The target was a VRR-NUC domain-containing protein from the Terrabacteria group, possibly a single domain of it.

Target sequence: MCIYARIEKIGLLSILLSRKEYGMREKQIEQKLVQESRKSGGICPKFTSPGFAGMPDRLLLLPHGRMAFVELKAPGQKPRPLQAARHRLLRGLGFRVYVLDDEGQIEKIISEIGGDAL

Starting minibinder sequence: DSNEEMKERMARTMKRAAKSMPDRKGGGYRELAELFEEEAKKNKSPEEAFARALEIFIRRYERRRRRRARQ

Nothing was tested at the bench; all structures and effects on binding are a model's predictions.

The first variant was Glu55Ser, in the binder's third helix. Glu55 hydrogen-bonded to the backbone of target Gly51 and lay against Phe52 in the same loop. The substitution was predicted to be unfavorable to binding and was not kept. Serine still touched Phe52 but lost the hydrogen bond, probably for lack of reach.

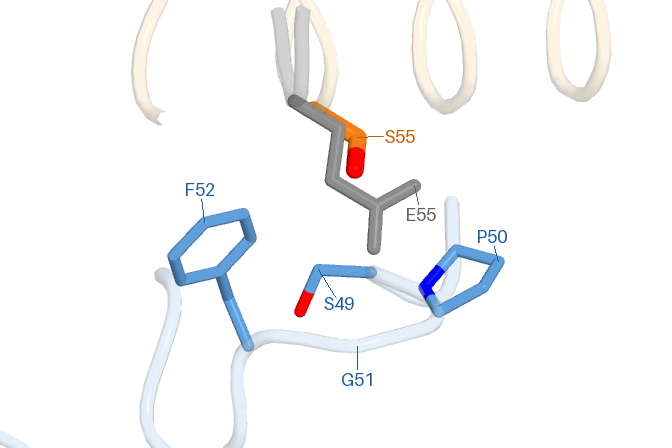
Glu55Ser beside target Ser49 to Phe52, with the old side chain gray, the new one orange and target residues blue. In every panel, a dashed line is a polar contact in that particular model; the text follows the consensus of the predictions, so the two can differ.

Phe57Trp, also in the third helix, replaced a ring that rested on target Leu93 and Phe95. It was expected to lower affinity sharply and was dropped. The model could not place this binder reliably, perhaps because the larger indole did not fit between the partners.

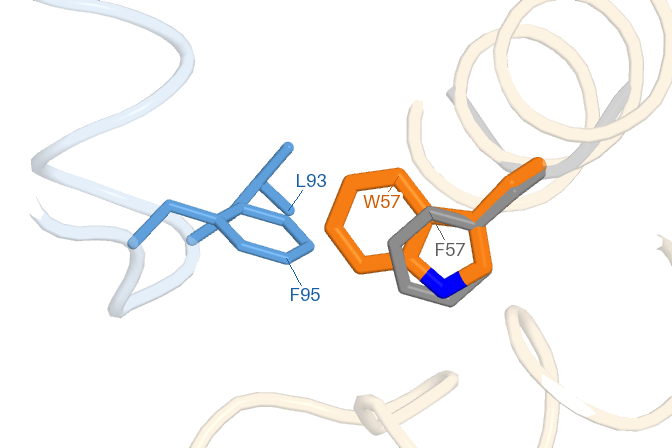
Phe57Trp laid onto the earlier design's pose, with target Leu93 and Phe95.

Leu32Trp changed a second-helix residue that touched target Phe95. The modelled interaction was weakened, and leucine stayed. Tryptophan reached target Met67 and Phe69 as well as Phe95, and binder Ala51 picked up target Phe47. The added contacts brought no benefit, suggesting that a large, rigid ring suited this hydrophobic patch poorly.

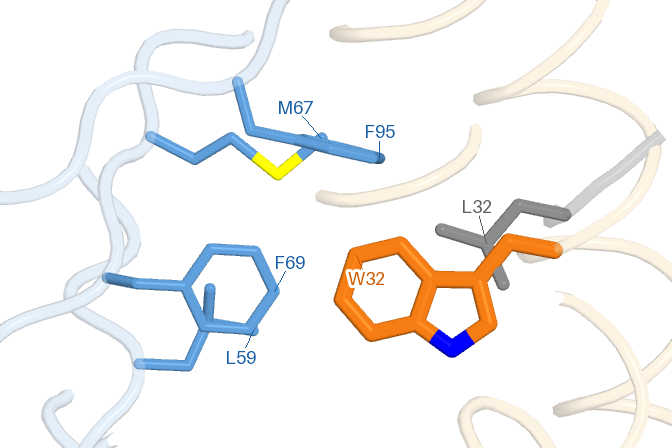
Leu32Trp with target Leu59, Met67, Phe69 and Phe95.

Lys25Val altered another second-helix residue, which lay against target Gly94. Predicted binding worsened, so the substitution was set aside. Valine still touched Gly94, while binder Met10 gained a contact with target Ile43 and binder Tyr29 one with Gly94. These contacts did not explain the decline.

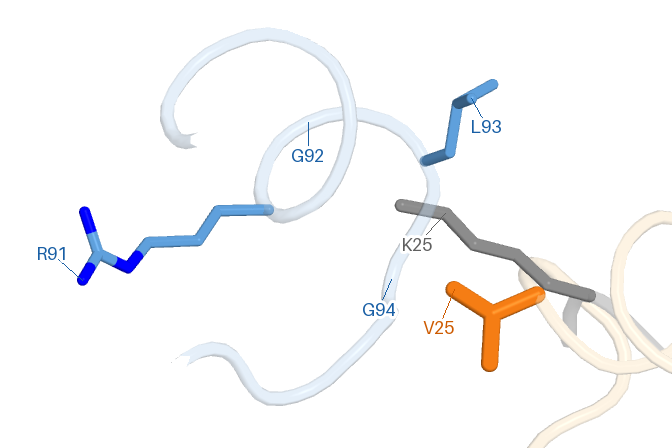
Lys25Val beside target Arg91 to Gly94.

Glu55Phe put an aromatic ring in place of the glutamate that bonded to target Gly51 and touched Phe52. The variant's computed grip was far looser than before, and it was discarded. No dependable binding pose emerged. Phenylalanine cannot make the side-chain hydrogen bond, and its bulk may also have crowded the target loop.

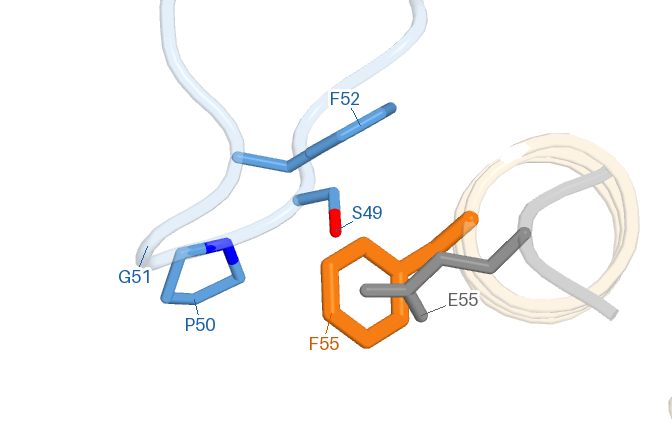
Glu55Phe with target Ser49, Pro50, Gly51 and Phe52.

Lys25Arg exchanged the lysine next to target Gly94 for another long, positive side chain. On the predictions it was neutral for binding, and it was not adopted. Arginine made no lasting contact with the target, which suggested that the touch on Gly94 was worth little.

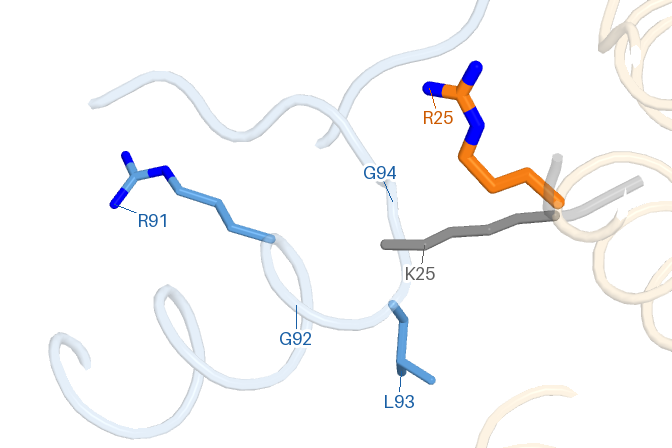
Lys25Arg near target Arg91 to Gly94.

Thr13Ile fell in the first helix, where threonine met target Leu61 on a strand and Gly65 in the adjoining loop. It appeared favorable to binding in the model, and this variant became the best design so far. Isoleucine touched the same two residues. It keeps threonine's branched shape but replaces the hydroxyl with hydrocarbon, probably a better match for the nonpolar Leu61.

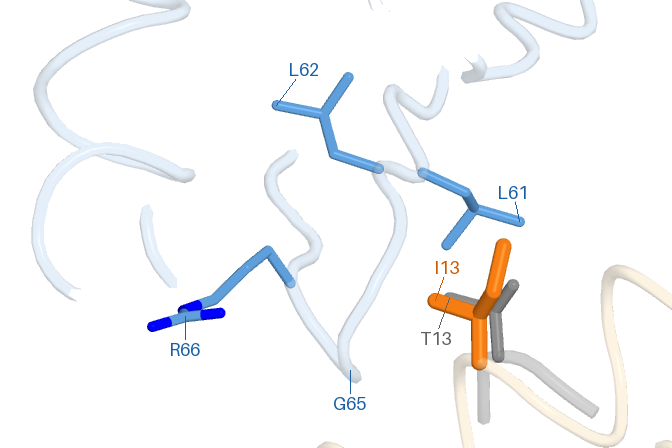
Thr13Ile with target Leu61, Leu62, Gly65 and Arg66.

Met6Val, added to that design, shortened a first-helix side chain resting on target Ile43. It was expected to leave affinity intact and was not carried forward. Valine only grazed Ile43, so close packing from position 6 seemed to matter little.

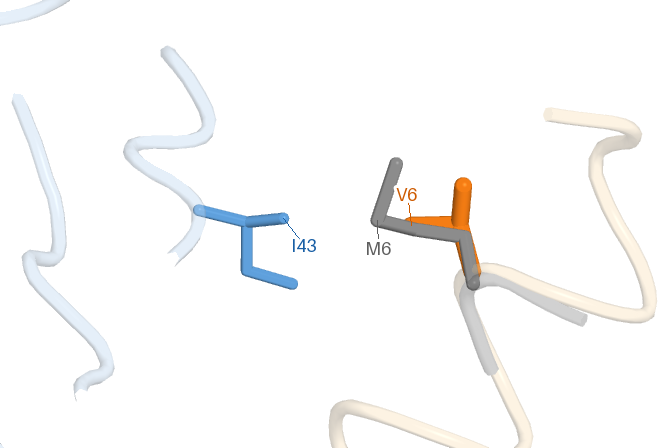
Met6Val with target Ile43.

Ser20Lys changed a residue farther along the first helix that had no consistent contact with the target. The predicted interaction was strengthened, and the substitution joined Thr13Ile in the best design so far. Lysine hydrogen-bonded to the backbone of target His64, although it also came near the like-charged Arg66. Its longer reach may have helped, as may its greater tendency than serine to form a helix.

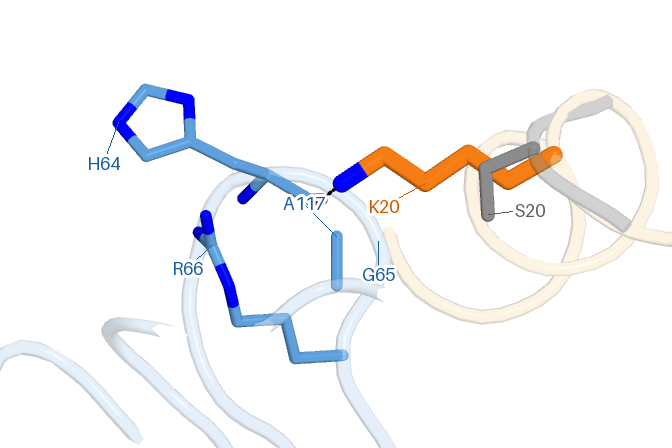
Ser20Lys with target His64, Gly65, Arg66 and Ala117.

Met10Glu replaced a first-helix methionine then nestled among target Ile43, Pro45 and Leu61. Modelled binding worsened greatly, and methionine was retained. The variant had no trustworthy placement on the target. The likely cause was the cost of stripping water from a carboxylate to bury it among nonpolar side chains.

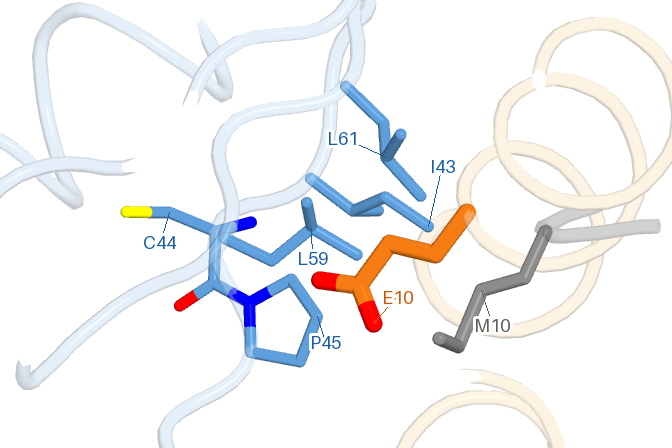
Met10Glu laid onto the earlier design's pose, with target Ile43, Cys44, Pro45, Leu59 and Leu61.

Arg9Ile changed the neighboring binder residue, which hydrogen-bonded to the backbone of target Gly41 and leaned on Ile43. The predicted grip was looser than before, so arginine stayed. Isoleucine lost the bond and hardly reached Ile43. Arginine's length and polar tip probably let it serve both partners, which a short hydrophobic side chain could not do.

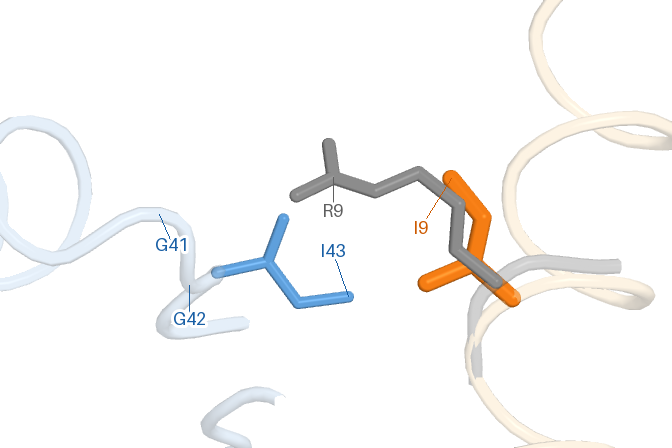
Arg9Ile with target Gly41, Gly42 and Ile43.

Ile13Met returned to position 13, where isoleucine now touched target Leu61, Leu62 and Gly65. The model made it a loss for binding, and it was not kept. Methionine held Leu61 and Leu62 and extended to target Ile43 and Pro63, but left Gly65. Hydrophobicity alone was apparently not enough: the compact isoleucine may have fitted more snugly, with less flexibility to give up on binding.

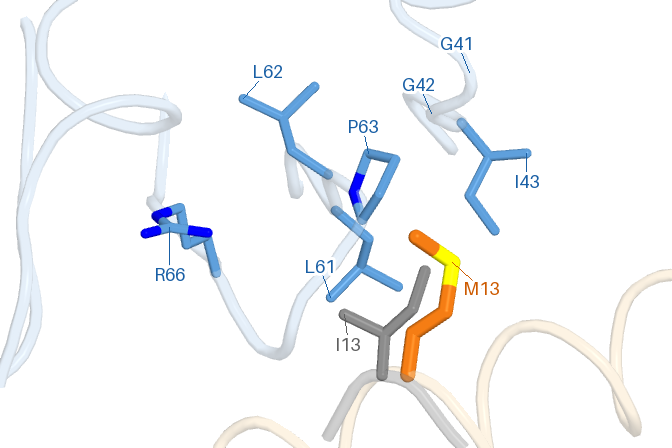
Ile13Met with target Gly41 to Ile43, Leu61 to Pro63, and Arg66.

Phe57Leu put an aliphatic side chain in place of the ring against target Leu93 and Phe95. It was computed to be favorable to binding and joined Thr13Ile+Ser20Lys in the best design so far. Leucine kept both contacts. Taken with the tryptophan result, this suggested a tight space that favored a modest hydrophobic residue over a larger aromatic one.

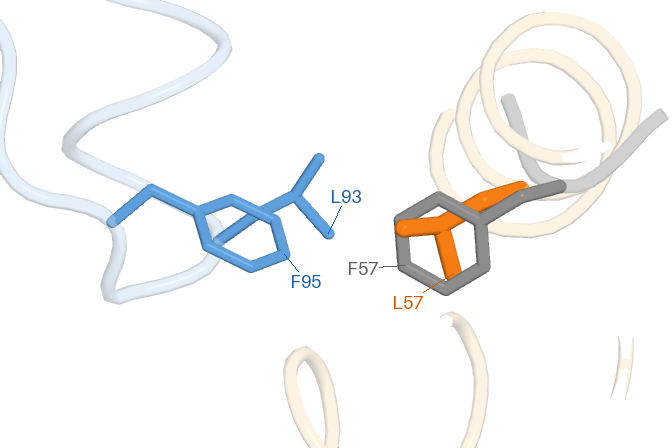
Phe57Leu with target Leu93 and Phe95.

Lys25Val was tried again on this design, in which Lys25 no longer touched the target consistently. It was expected to leave affinity about the same, and lysine remained. Valine also stayed clear of the target. The earlier penalty thus seemed to depend on the rest of the binder, and position 25 now appeared to lie outside the interface.

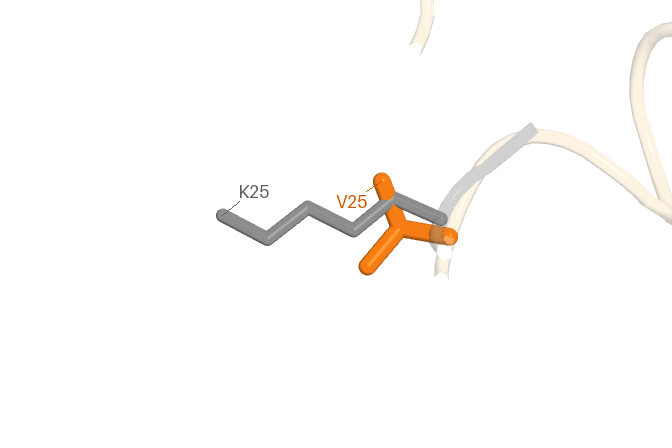
Lys25Val, with no target residue close enough to be drawn.

Glu38Arg reversed the charge of a second-helix residue with no regular target contact. The modelled interaction was preserved, and the substitution was not taken up. Arginine found no partner on the target either, so the charge was probably too distant to matter.

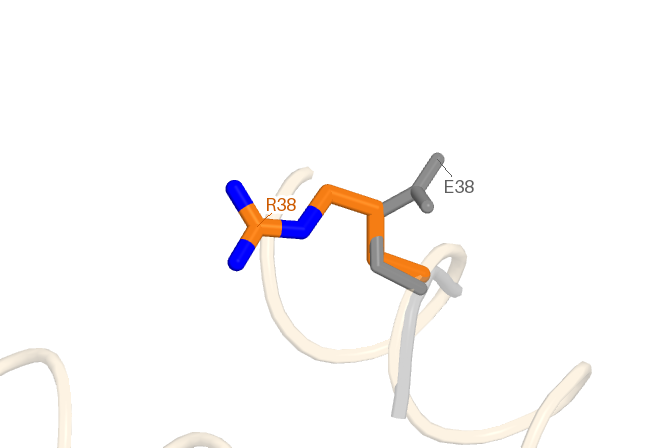
Glu38Arg, with no target residue near enough to show.

Leu32His placed a polar ring where leucine met target Phe95. Predicted binding worsened, and leucine was kept. Histidine still touched Phe95, but contacts shifted elsewhere. Binder Glu47 moved from target Phe47 to Pro45, which binder Met10 lost, while binder Phe50 and Ala51 gained target Met67 and Phe47, respectively. As both histidine and tryptophan fell short, the site probably preferred leucine's shape and wholly nonpolar surface.

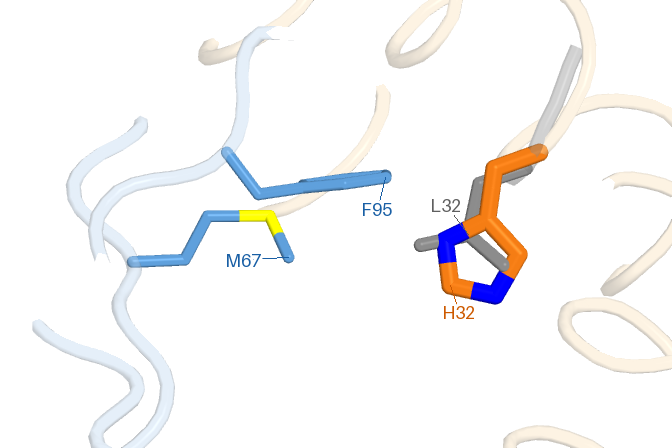
Leu32His with target Met67 and Phe95.

Glu55Ser was repeated on the best design so far, where Glu55 hydrogen-bonded to target Ser49 as well as the Gly51 backbone and still touched Phe52. The computed grip was about as tight as before, and glutamate stayed. Serine kept only the Phe52 contact. Binder Glu62 gained target Leu89, and binder Glu47 lost target Phe47. The contacts did not clearly explain why losing the bonds was tolerated this time, though the substitutions kept since the first attempt may have made the binder less reliant on them.

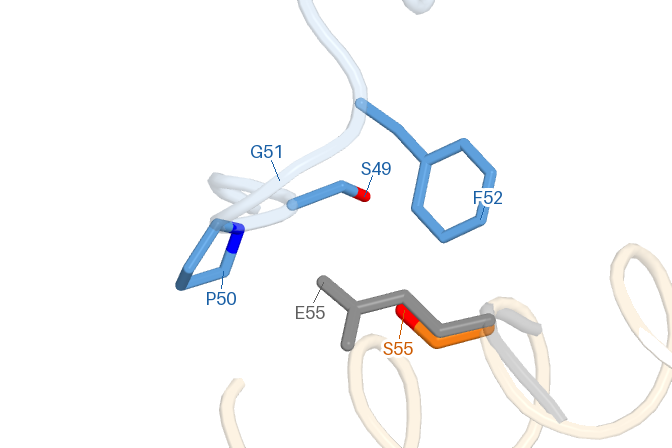
Glu55Ser beside target Ser49, Pro50, Gly51 and Phe52.

Lys20Glu reversed the charge of the binder residue bonded to the backbone of target His64. It was neutral for predicted binding and was not adopted. Glutamate only brushed His64. Binder Gly28 gained a backbone-to-backbone hydrogen bond with target Leu93, and binder Ile13 lost target Leu62. Neither lysine's charge nor its hydrogen bond therefore seemed essential. The new backbone bond may have compensated, or the gain over serine may have come from the length and helix preference that lysine and glutamate share.

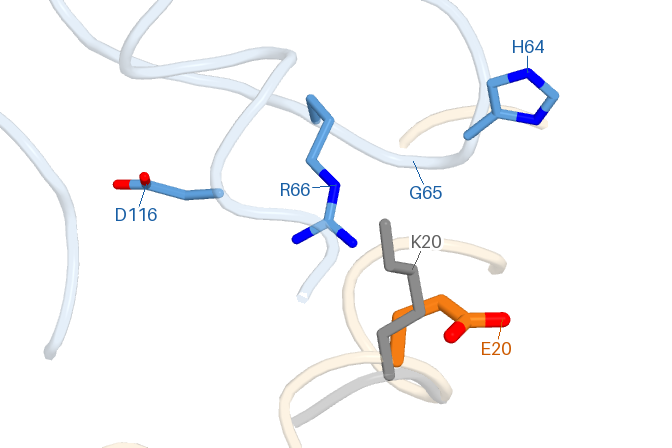
Lys20Glu with target His64, Gly65, Arg66 and Asp116.

The best design overall was Thr13Ile+Ser20Lys+Phe57Leu. It was predicted to bind far better than the starting design, and its interface was modelled with confidence.

Final sequence: DSNEEMKERMARIMKRAAKKMPDRKGGGYRELAELFEEEAKKNKSPEEAFARALEILIRRYERRRRRRARQ

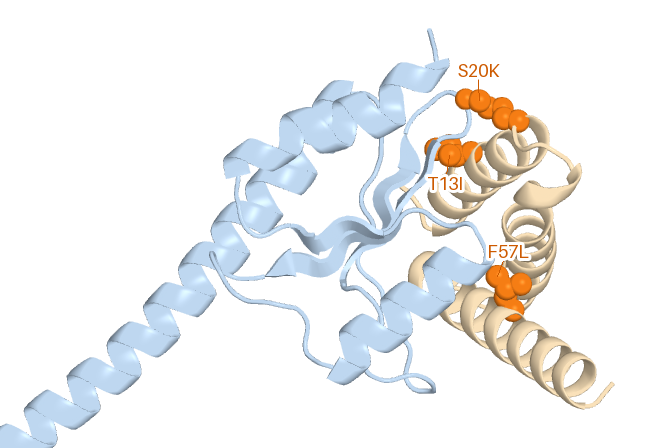
The final complex, with the target pale blue, the binder pale orange and the side chains that differ from the start as orange spheres.

The predictions favored a binder that covered this target's hydrophobic surface with closely fitting nonpolar side chains. In the first helix, that meant methionine at position 10 against target Pro45 and Leu61, and isoleucine at 13 against Leu61, Leu62 and Gly65. Leucine was preferred at both 32 and 57, around target Phe95 and Leu93. Binder Tyr29, Phe50, Leu54, Ile58 and Tyr61 covered much of the remaining surface, including target Phe47, Met55, Phe69 and Leu89, but were never varied.

Around that core, the model favored long polar side chains able to reach the target's loops: arginine at 9 for the Gly41 backbone, and lysine or glutamate at 20 near His64. Glutamate was the safer choice at 55, although serine sufficed in the improved binder. Positions 6 and 38, and 25 in that binder, tolerated the substitutions tried.

The substitutions to avoid most, on these predictions, were a buried charge at 10, tryptophan at 57 and phenylalanine at 55. Rings at 32, methionine at 13 and isoleucine at 9 carried smaller penalties. Fit appeared to matter more than touching additional target residues.